# Reshaping a Nanobody Paratope Against a Bacterial DUF1795 Protein

The target was a DUF1795 domain-containing protein from bacteria, and the sequence used may be only one domain of it. The binder was a nanobody, a single antibody domain that meets its target mainly through three loops, CDR1, CDR2 and CDR3, with some help from the framework between them. Structures and binding outcomes alike came from computational prediction; nothing was measured. Residues are numbered sequentially along each chain.

Target: MQRKKMFTKNKNKKAPLPGGTILLNKLFEMKLPPDWTDQSIYRFEGPEEDGIRHNIYLNIEHNVESGDIIEYAQKNMNAVAQELQGYEELKQGQVTLTNGIPAFEVVYKWCPVEDREVYQRVVYVLIRHTGYILTATFSKKSWKTYGPVVNKILMSFSVPRFGER

Starting nanobody: QVQLVESGGGLVQAGGSLRLSCAASGYTDNIQYMGWFRQAPGKEREGVAAMNYPEGETLYADSVKGRFTISRDKGKNTVYLQMDSLKPEDTATYYCAAVLLRPSTPFKKQWGQGTQVTVSS

The site on the target was a mixed surface. Its strands offered greasy and aromatic side chains, including Ile41 at their edge, Ile52, Tyr57, Trp110 and Val118. Charged residues lay among them: Arg43, Arg53 and Arg116 were basic, while Glu83, Glu114 and Asp115 were acidic. A helix contributed Val80 and Glu83.

In the starting model, CDR1 lay over Ile41, Tyr57 and Trp110, and CDR2 reached Arg43, Arg53 and Pro112. CDR3 ran from Gln39 and Ile41 to Val80, Leu84 and Glu83. The framework added contacts around Glu114, Asp115 and Arg116, including a salt bridge between binder Asp62 and target Arg116.

Each trial below began from the best design so far, called the template. A replacement was carried forward only if the new design was predicted to bind better.

## Trial 1: L59V and P103H

Two binder residues changed together. Leu59, in CDR2, packed on target Pro112; Val is a shorter greasy side chain. Pro103, in CDR3, packed on target Gln39 and Ile41; His is polar and aromatic.

L59V with P103H on the binder: predicted binding was down versus the template, which stayed unchanged. The model gave no reliable placement for the variant, so its new contacts could not be read. One possible reason is that the smaller Val covered less of Pro112, but the pair hid each replacement's share.

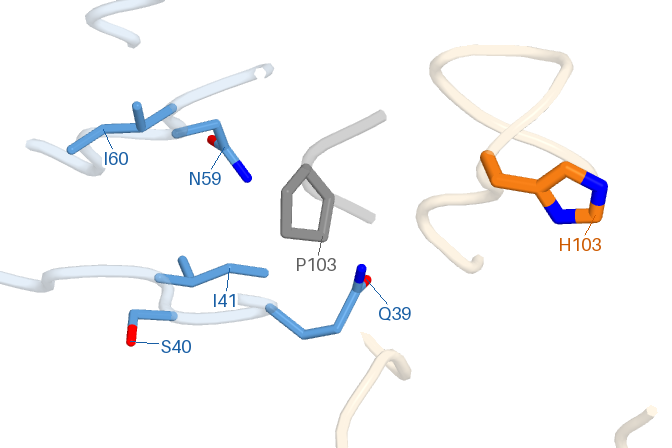
P103H in close-up, with the old side chain gray, the new one orange and target residues Gln39, Ser40, Ile41, Asn59 and Ile60 blue, the variant being laid onto the earlier design's pose. Each close-up shows one of several predicted models, with close polar atoms joined by dashes; a bond that most other predictions lack is treated as absent in the text.

## Trial 2: Y33M

Tyr33 sat in CDR1 and packed its ring on target Trp110. Met is also largely greasy, but flexible and not aromatic.

The Y33M variant of the binder was predicted to engage the target less strongly than the template did, so Tyr33 was kept. The variant's pose was too uncertain to show what replaced the old contact. The loss of an aromatic partner for Trp110 is a likely reason.

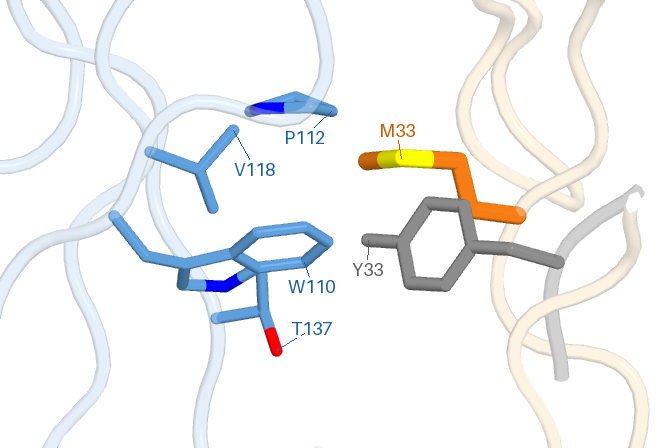
Y33M in close-up, with target residues Trp110, Pro112, Val118 and Thr137.

## Trial 3: A50Y

Ala50 lay in CDR2, where its small side chain only grazed target Pro112 and Val113. Tyr put a large aromatic ring in its place.

Logged A50Y. Predicted affinity for the target: worsened. The template kept Ala50. No dependable contacts could be read for Tyr50; its bulk may have been hard to fit where Ala had made only light contact.

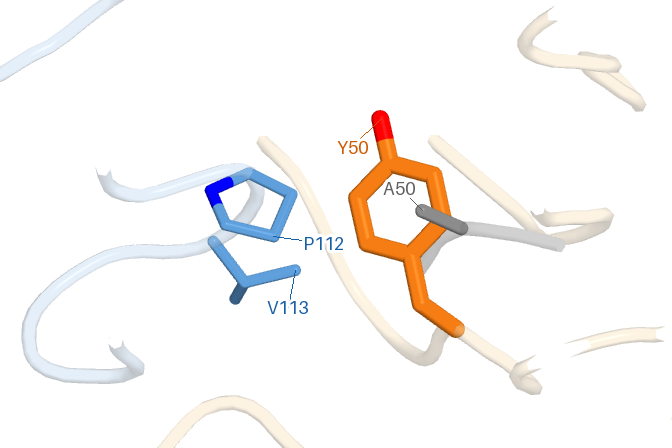
A50Y in close-up, with target residues Pro112 and Val113.

## Trial 4: P103D and K109Q

This trial returned to Pro103, which packed on target Gln39 and Ile41, and paired it with Lys109 near the far end of CDR3. Lys109 made two kinds of hydrogen bond to target Glu83: one from its own backbone, and one from its side chain to the Glu83 backbone. Asp brought a negative charge to position 103, and Gln removed the positive charge at 109.

P103D with K109Q on the target: probable impairment. Neither replacement was carried forward. The interface of the variant was not resolved with confidence. Losing a positive charge close to acidic Glu83 may have contributed, though the paired test could not assign blame.

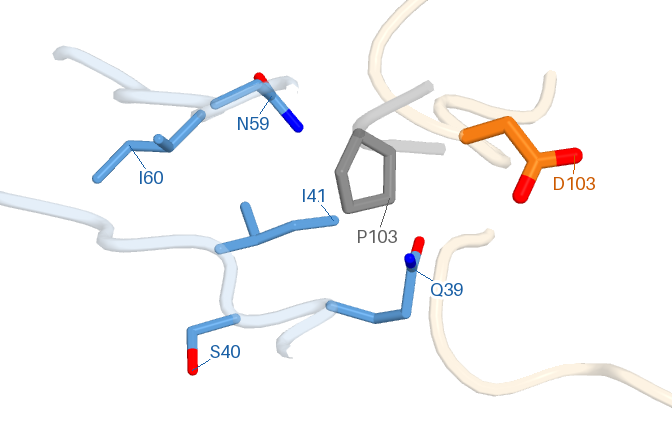
P103D in close-up, with target residues Gln39, Ser40, Ile41, Asn59 and Ile60.

## Trial 5: P103Q

Here position 103 was changed alone. Pro103 still packed on target Gln39 and Ile41, and Gln offered a longer, polar, uncharged side chain.

The P103Q variant was a predicted drop, expected to bind the target worse. Pro103 remained in the template. The new contacts were again unclear, but this single replacement did isolate the position. A polar side chain was probably a poorer match for greasy Ile41 than Pro was.

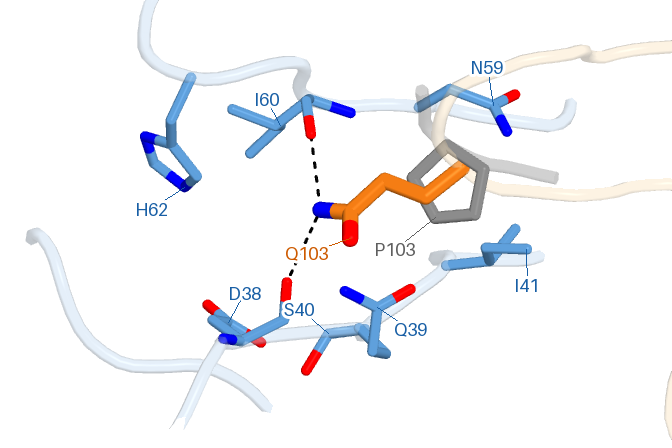
P103Q in close-up, with target residues Asp38, Gln39, Ser40, Ile41, Asn59, Ile60 and His62.

## Trial 6: A50R

Ala50, lightly touching target Pro112 and Val113, was replaced by Arg, which is long and positively charged. Acidic Glu114 and Asp115 came next in the target chain.

A50R on the binder: predicted binding was down versus the template, and Ala50 stayed. No trustworthy pose showed where the Arg went. Size again offers a plausible reason, since the nearby acidic residues did not translate into a predicted gain.

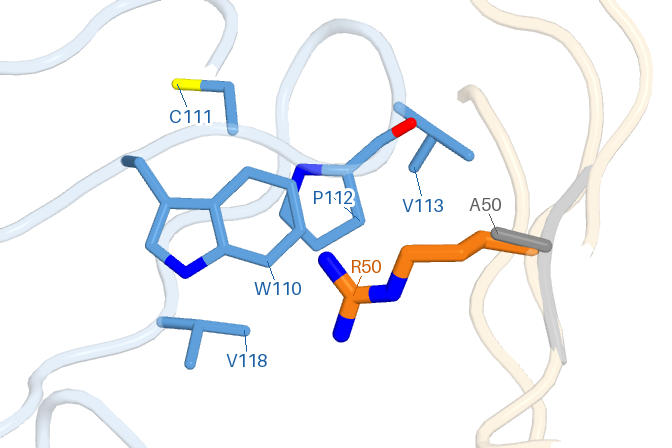
A50R in close-up, laid onto the earlier design's pose, with target residues Trp110, Cys111, Pro112, Val113 and Val118.

## Trial 7: K109I

Lys109 was tested by itself. Its backbone and its side chain each hydrogen-bonded to target Glu83. Ile kept some bulk but had neither a charge nor a side chain able to hydrogen-bond.

The K109I variant of the binder was predicted to engage the target less strongly than the template did, and Lys109 was retained. The contacts of Ile109 could not be settled. The likely cost was the loss of a charged, hydrogen-bonding side chain beside Glu83.

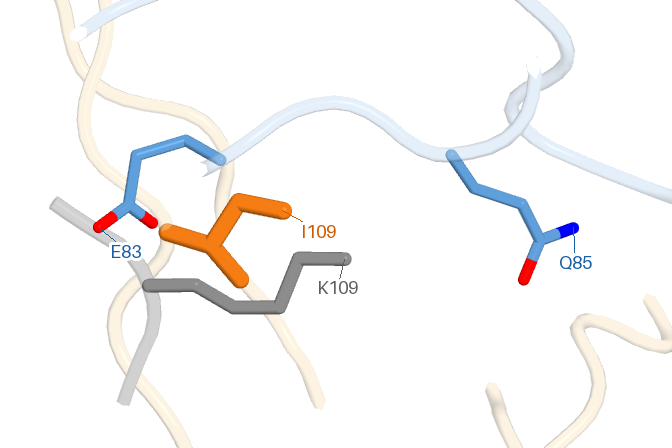
K109I in close-up, with target residues Glu83 and Gln85.

## Trial 8: A50I

Ile was the third side chain tried at position 50, where Ala barely reached target Pro112 and Val113. It was greasy, like those neighbors, but larger than Ala.

Logged A50I. Predicted affinity for the target: worsened. The template did not change. The variant's interface was not confidently modelled. With aromatic, charged and greasy replacements all predicted worse, limited room is the simplest inference.

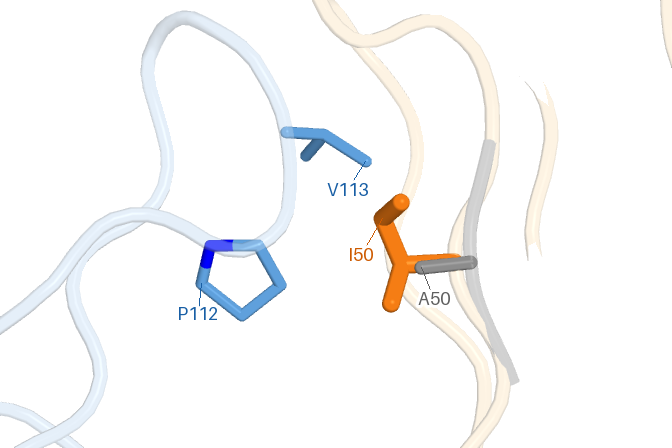
A50I in close-up, laid onto the earlier design's pose, with target residues Pro112 and Val113.

## Trial 9: N30Y and K109R

Asn30, in CDR1, packed on target Ile41, and Tyr enlarged it into an aromatic residue with a hydroxyl group. Lys109, bonded to target Glu83 through backbone and side chain, became Arg, which kept the positive charge.

N30Y with K109R on the target: probable improvement. Both replacements entered the template. Tyr30 kept the packing on Ile41 and added a side-chain hydrogen bond to the backbone of Gln39. Arg109 preserved both kinds of bond to Glu83, while binder Glu57 lost its packing on Arg53. Tyr30's extra bond may have helped, but the pair was not separated.

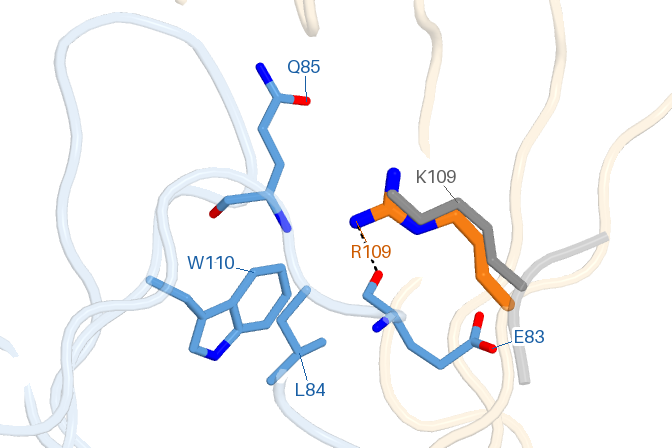
K109R in close-up, with target residues Glu83, Leu84, Gln85 and Trp110.

## Trial 10: F107Y

Phe107, in CDR3, packed on target Val80. Tyr kept the aromatic ring and added a polar hydroxyl group.

The F107Y variant was a predicted keeper, expected to bind the target better, and Tyr107 joined the template. It packed on Val80, Leu84 and Gln120 and formed a hydrogen bond with Gln120. The likely advantage was that one side chain could serve both greasy and polar neighbors.

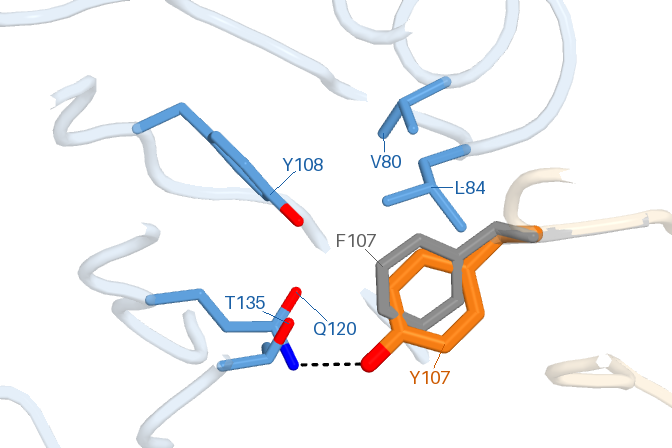
F107Y in close-up, with target residues Val80, Leu84, Tyr108, Gln120 and Thr135.

## Trial 11: N52R

Asn52, in CDR2, had no steady contact with the target. Arg was much longer and carried a positive charge.

N52R on the binder: predicted binding was up versus the template, and Arg52 was carried forward. It now packed on target Ile52, although binder Glu55 lost its packing on Arg53. The longer side chain probably helped by reaching a surface that Asn had left untouched.

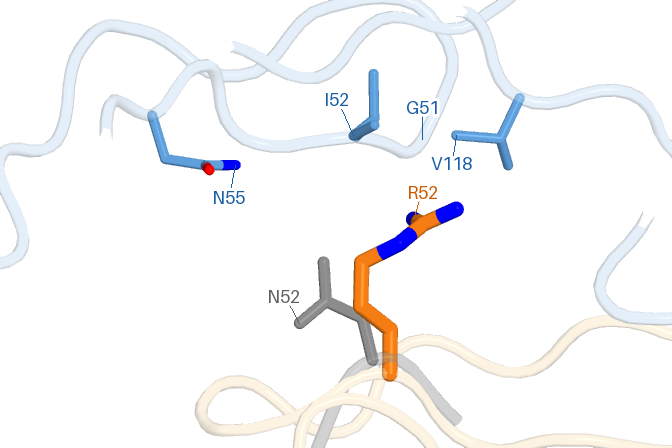
N52R in close-up, with target residues Gly51, Ile52, Asn55 and Val118.

## Trial 12: Y33N

Tyr33 in CDR1 now packed on both Trp110 and Pro112 of the target. Asn was smaller, polar and not aromatic.

The Y33N variant of the binder was predicted to engage the target far less strongly than the template did, so Tyr33 stayed. The model did not place the variant reliably. As with Met at this position, the missing aromatic ring is a reasonable explanation.

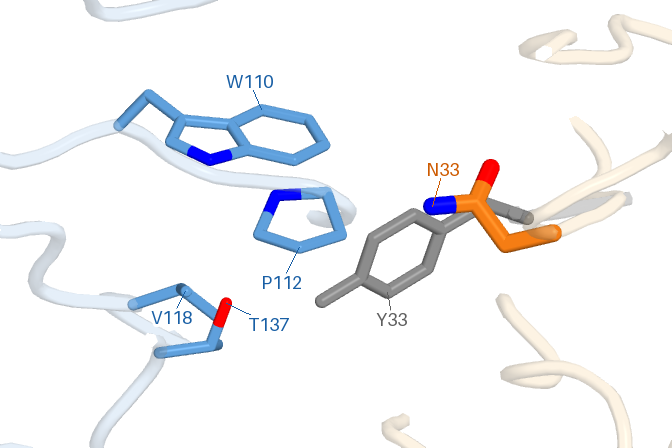
Y33N in close-up, laid onto the earlier design's pose, with target residues Trp110, Pro112, Val118 and Thr137.

## Trial 13: L59Y and P106S

Leu59, in CDR2, packed on target Pro112, and Tyr offered a larger, aromatic side chain. Pro106, in CDR3, made only marginal contact with target Asn76 and Val80; Ser was small and polar.

Logged L59Y with P106S. Predicted affinity for the target: improved. Both became part of the template. Tyr59 packed on Val113, Arg116 and Val118, while Ser106 touched the target as lightly as Pro had. Arg52 gained hydrogen bonds to Asn55 and the Arg53 backbone, and Glu55 again packed on Arg53. Some packing was lost, by Leu101 on Asn59 and by Tyr107 on Gln120. Tyr59's broader contact is a plausible source of the gain, though the replacements were not tested apart.

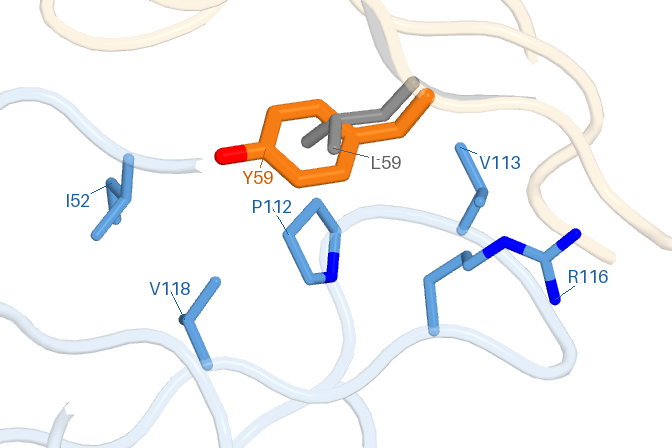
L59Y in close-up, with target residues Ile52, Pro112, Val113, Arg116 and Val118.

## Trial 14: R102K

Arg102, in CDR3, used its backbone to hydrogen-bond to target Asn59. Lys preserved the positive charge on a different side chain.

R102K on the target: probable wash. With no predicted gain, Arg102 stayed in the template. The backbone bond to Asn59 was unchanged, which fits a contact that did not depend directly on the side chain.

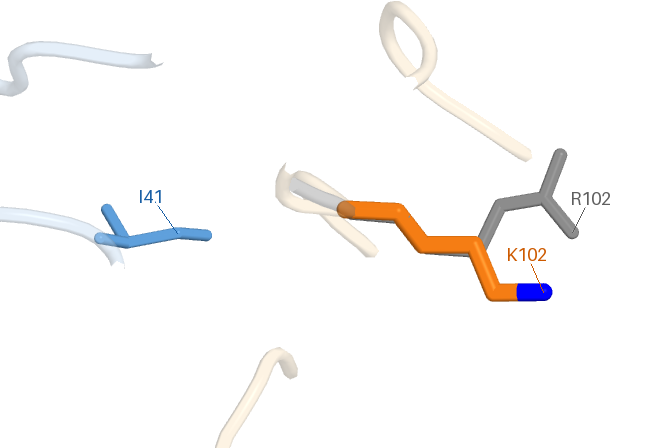
R102K in close-up, with target residue Ile41.

## Trial 15: E57L and Y107Q

Glu57, in CDR2, packed on target Ile52 and used its side chain to hydrogen-bond to the Arg53 backbone. Leu was greasy and uncharged. Tyr107, in CDR3, packed on Val80 and Leu84 and bonded to Gln120; Gln was polar but lacked a ring.

The paired E57L and Y107Q variant was a large predicted drop, expected to bind the target far worse. Neither was kept. Leu57 packed on Gly51 and Ile52 but lost the bond to Arg53. Gln107 bonded to Tyr108 and Gln120 and still packed on Leu84, but no longer on Val80. Around them, Arg52 lost its bond to the Arg53 backbone, and Glu55 lost its contacts with Arg53 and Asn55. Leu's inability to replace Glu57's side-chain bond may have mattered, but the two effects could not be divided.

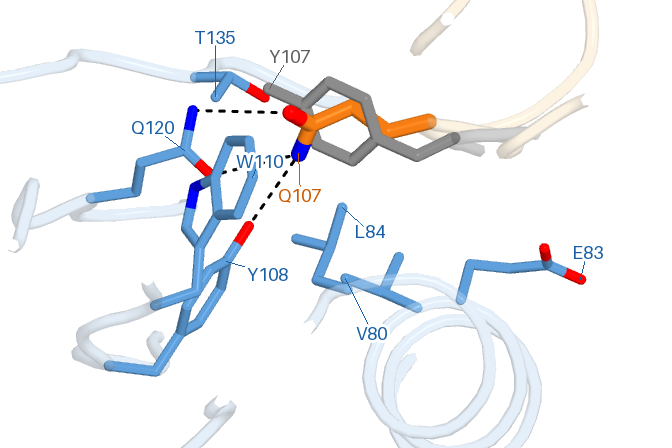
Y107Q in close-up, with target residues Val80, Glu83, Leu84, Tyr108, Trp110, Gln120 and Thr135.

## Trial 16: Y30M and R109S

Tyr30, in CDR1, packed on target Ile41 and hydrogen-bonded to the Gln39 backbone. Met was greasy but could not supply that bond. Arg109, in CDR3, held Glu83 through a backbone hydrogen bond; Ser was short and uncharged.

Y30M with R109S on the binder: predicted binding was down versus the template, which kept Tyr30 and Arg109. Met30 packed on Ile41 and Tyr57 but lost the bond to Gln39. Ser109 kept its backbone bond to Glu83 and even added one from its side chain. Bond count at Glu83 therefore did not explain the result; loss of positive charge there is one possible factor.

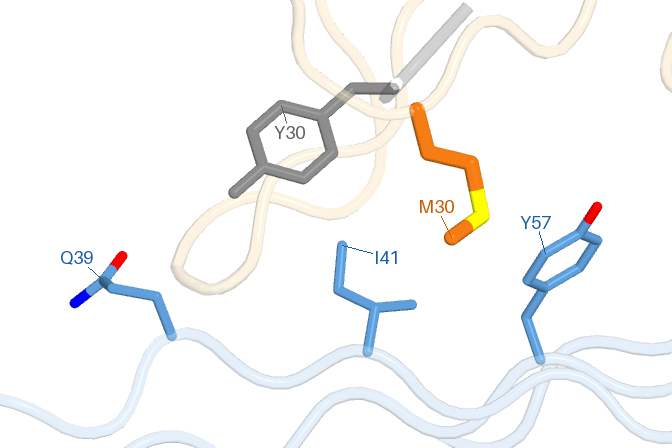
Y30M in close-up, with target residues Gln39, Ile41 and Tyr57.

## Trial 17: R52Q and Y107H

Arg52, in CDR2, packed on target Ile52 and hydrogen-bonded to Asn55 and the Arg53 backbone. Gln was shorter and uncharged. Tyr107, in CDR3, packed on Val80 and Leu84 and bonded to Gln120; His kept an aromatic ring of a smaller, more polar kind.

The paired R52Q and Y107H variant of the binder was predicted to engage the target far less strongly than the template did, and both changes were dropped. The modelled binder shifted on the target. Gln52 only skimmed Asn55 and Thr137, and His107 had no steady contact. Binder Gln32 turned from Tyr57 to Gln120, while Ala50 and Tyr59 packed on Pro112. The loss of Arg52's longer reach may have contributed, but the shift and the pairing prevented a clean assignment.

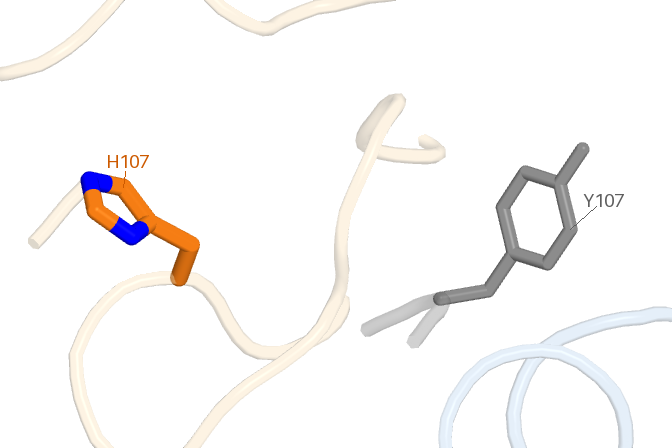
Y107H in close-up, with the old binder laid onto the new pose and no target residue close enough to be drawn.

## The final design

The best design overall was the template that emerged from Trial 13. It carried N30Y, N52R, L59Y, P106S, F107Y and K109R, and was predicted to bind far better than the starting nanobody.

Final nanobody: QVQLVESGGGLVQAGGSLRLSCAASGYTDYIQYMGWFRQAPGKEREGVAAMRYPEGETYYADSVKGRFTISRDKGKNTVYLQMDSLKPEDTATYYCAAVLLRPSTSYKRQWGQGTQVTVSS

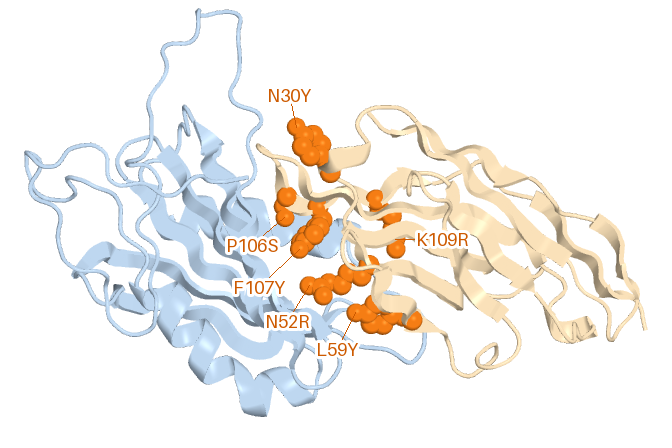
The whole final complex, with the target pale blue, the binder pale orange and the side chains that differ from the start shown as orange spheres.

## What this target wants from a binder

The predictions favored aromatic side chains at several binder positions. Tyr33 suited Trp110 and Pro112, and both non-aromatic replacements were predicted worse. Tyr107 outperformed Phe when tested alone, combining contact with Val80 and Leu84 with a bond to Gln120. Tyr at positions 30 and 59 also appeared in improved designs, but always alongside another change, so their individual value was less certain.

In CDR2, a long, positively charged Arg52 was favored over Asn, with contacts to Ile52, Arg53 and Asn55. Glu57 appeared worth keeping for its bond to the Arg53 backbone, though its only replacement was tested in a pair. Position 50 favored small Ala; Tyr, Arg and Ile were all predicted worse.

In CDR3, Pro103 was best left beside Gln39 and Ile41, as every polar or charged substitute coincided with weaker predicted binding. Position 109 favored a positive charge near Glu83: Ile alone was predicted worse, as were the pairs containing Gln or Ser. Position 102 tolerated either Arg or Lys, while Ser106 had no clear role of its own.

The predictions therefore favored a binder with well-placed Tyr residues, a long basic side chain at position 52 and a positive charge facing Glu83. They advised against bulk at position 50, polarity at position 103 and loss of the aromatic ring at position 33.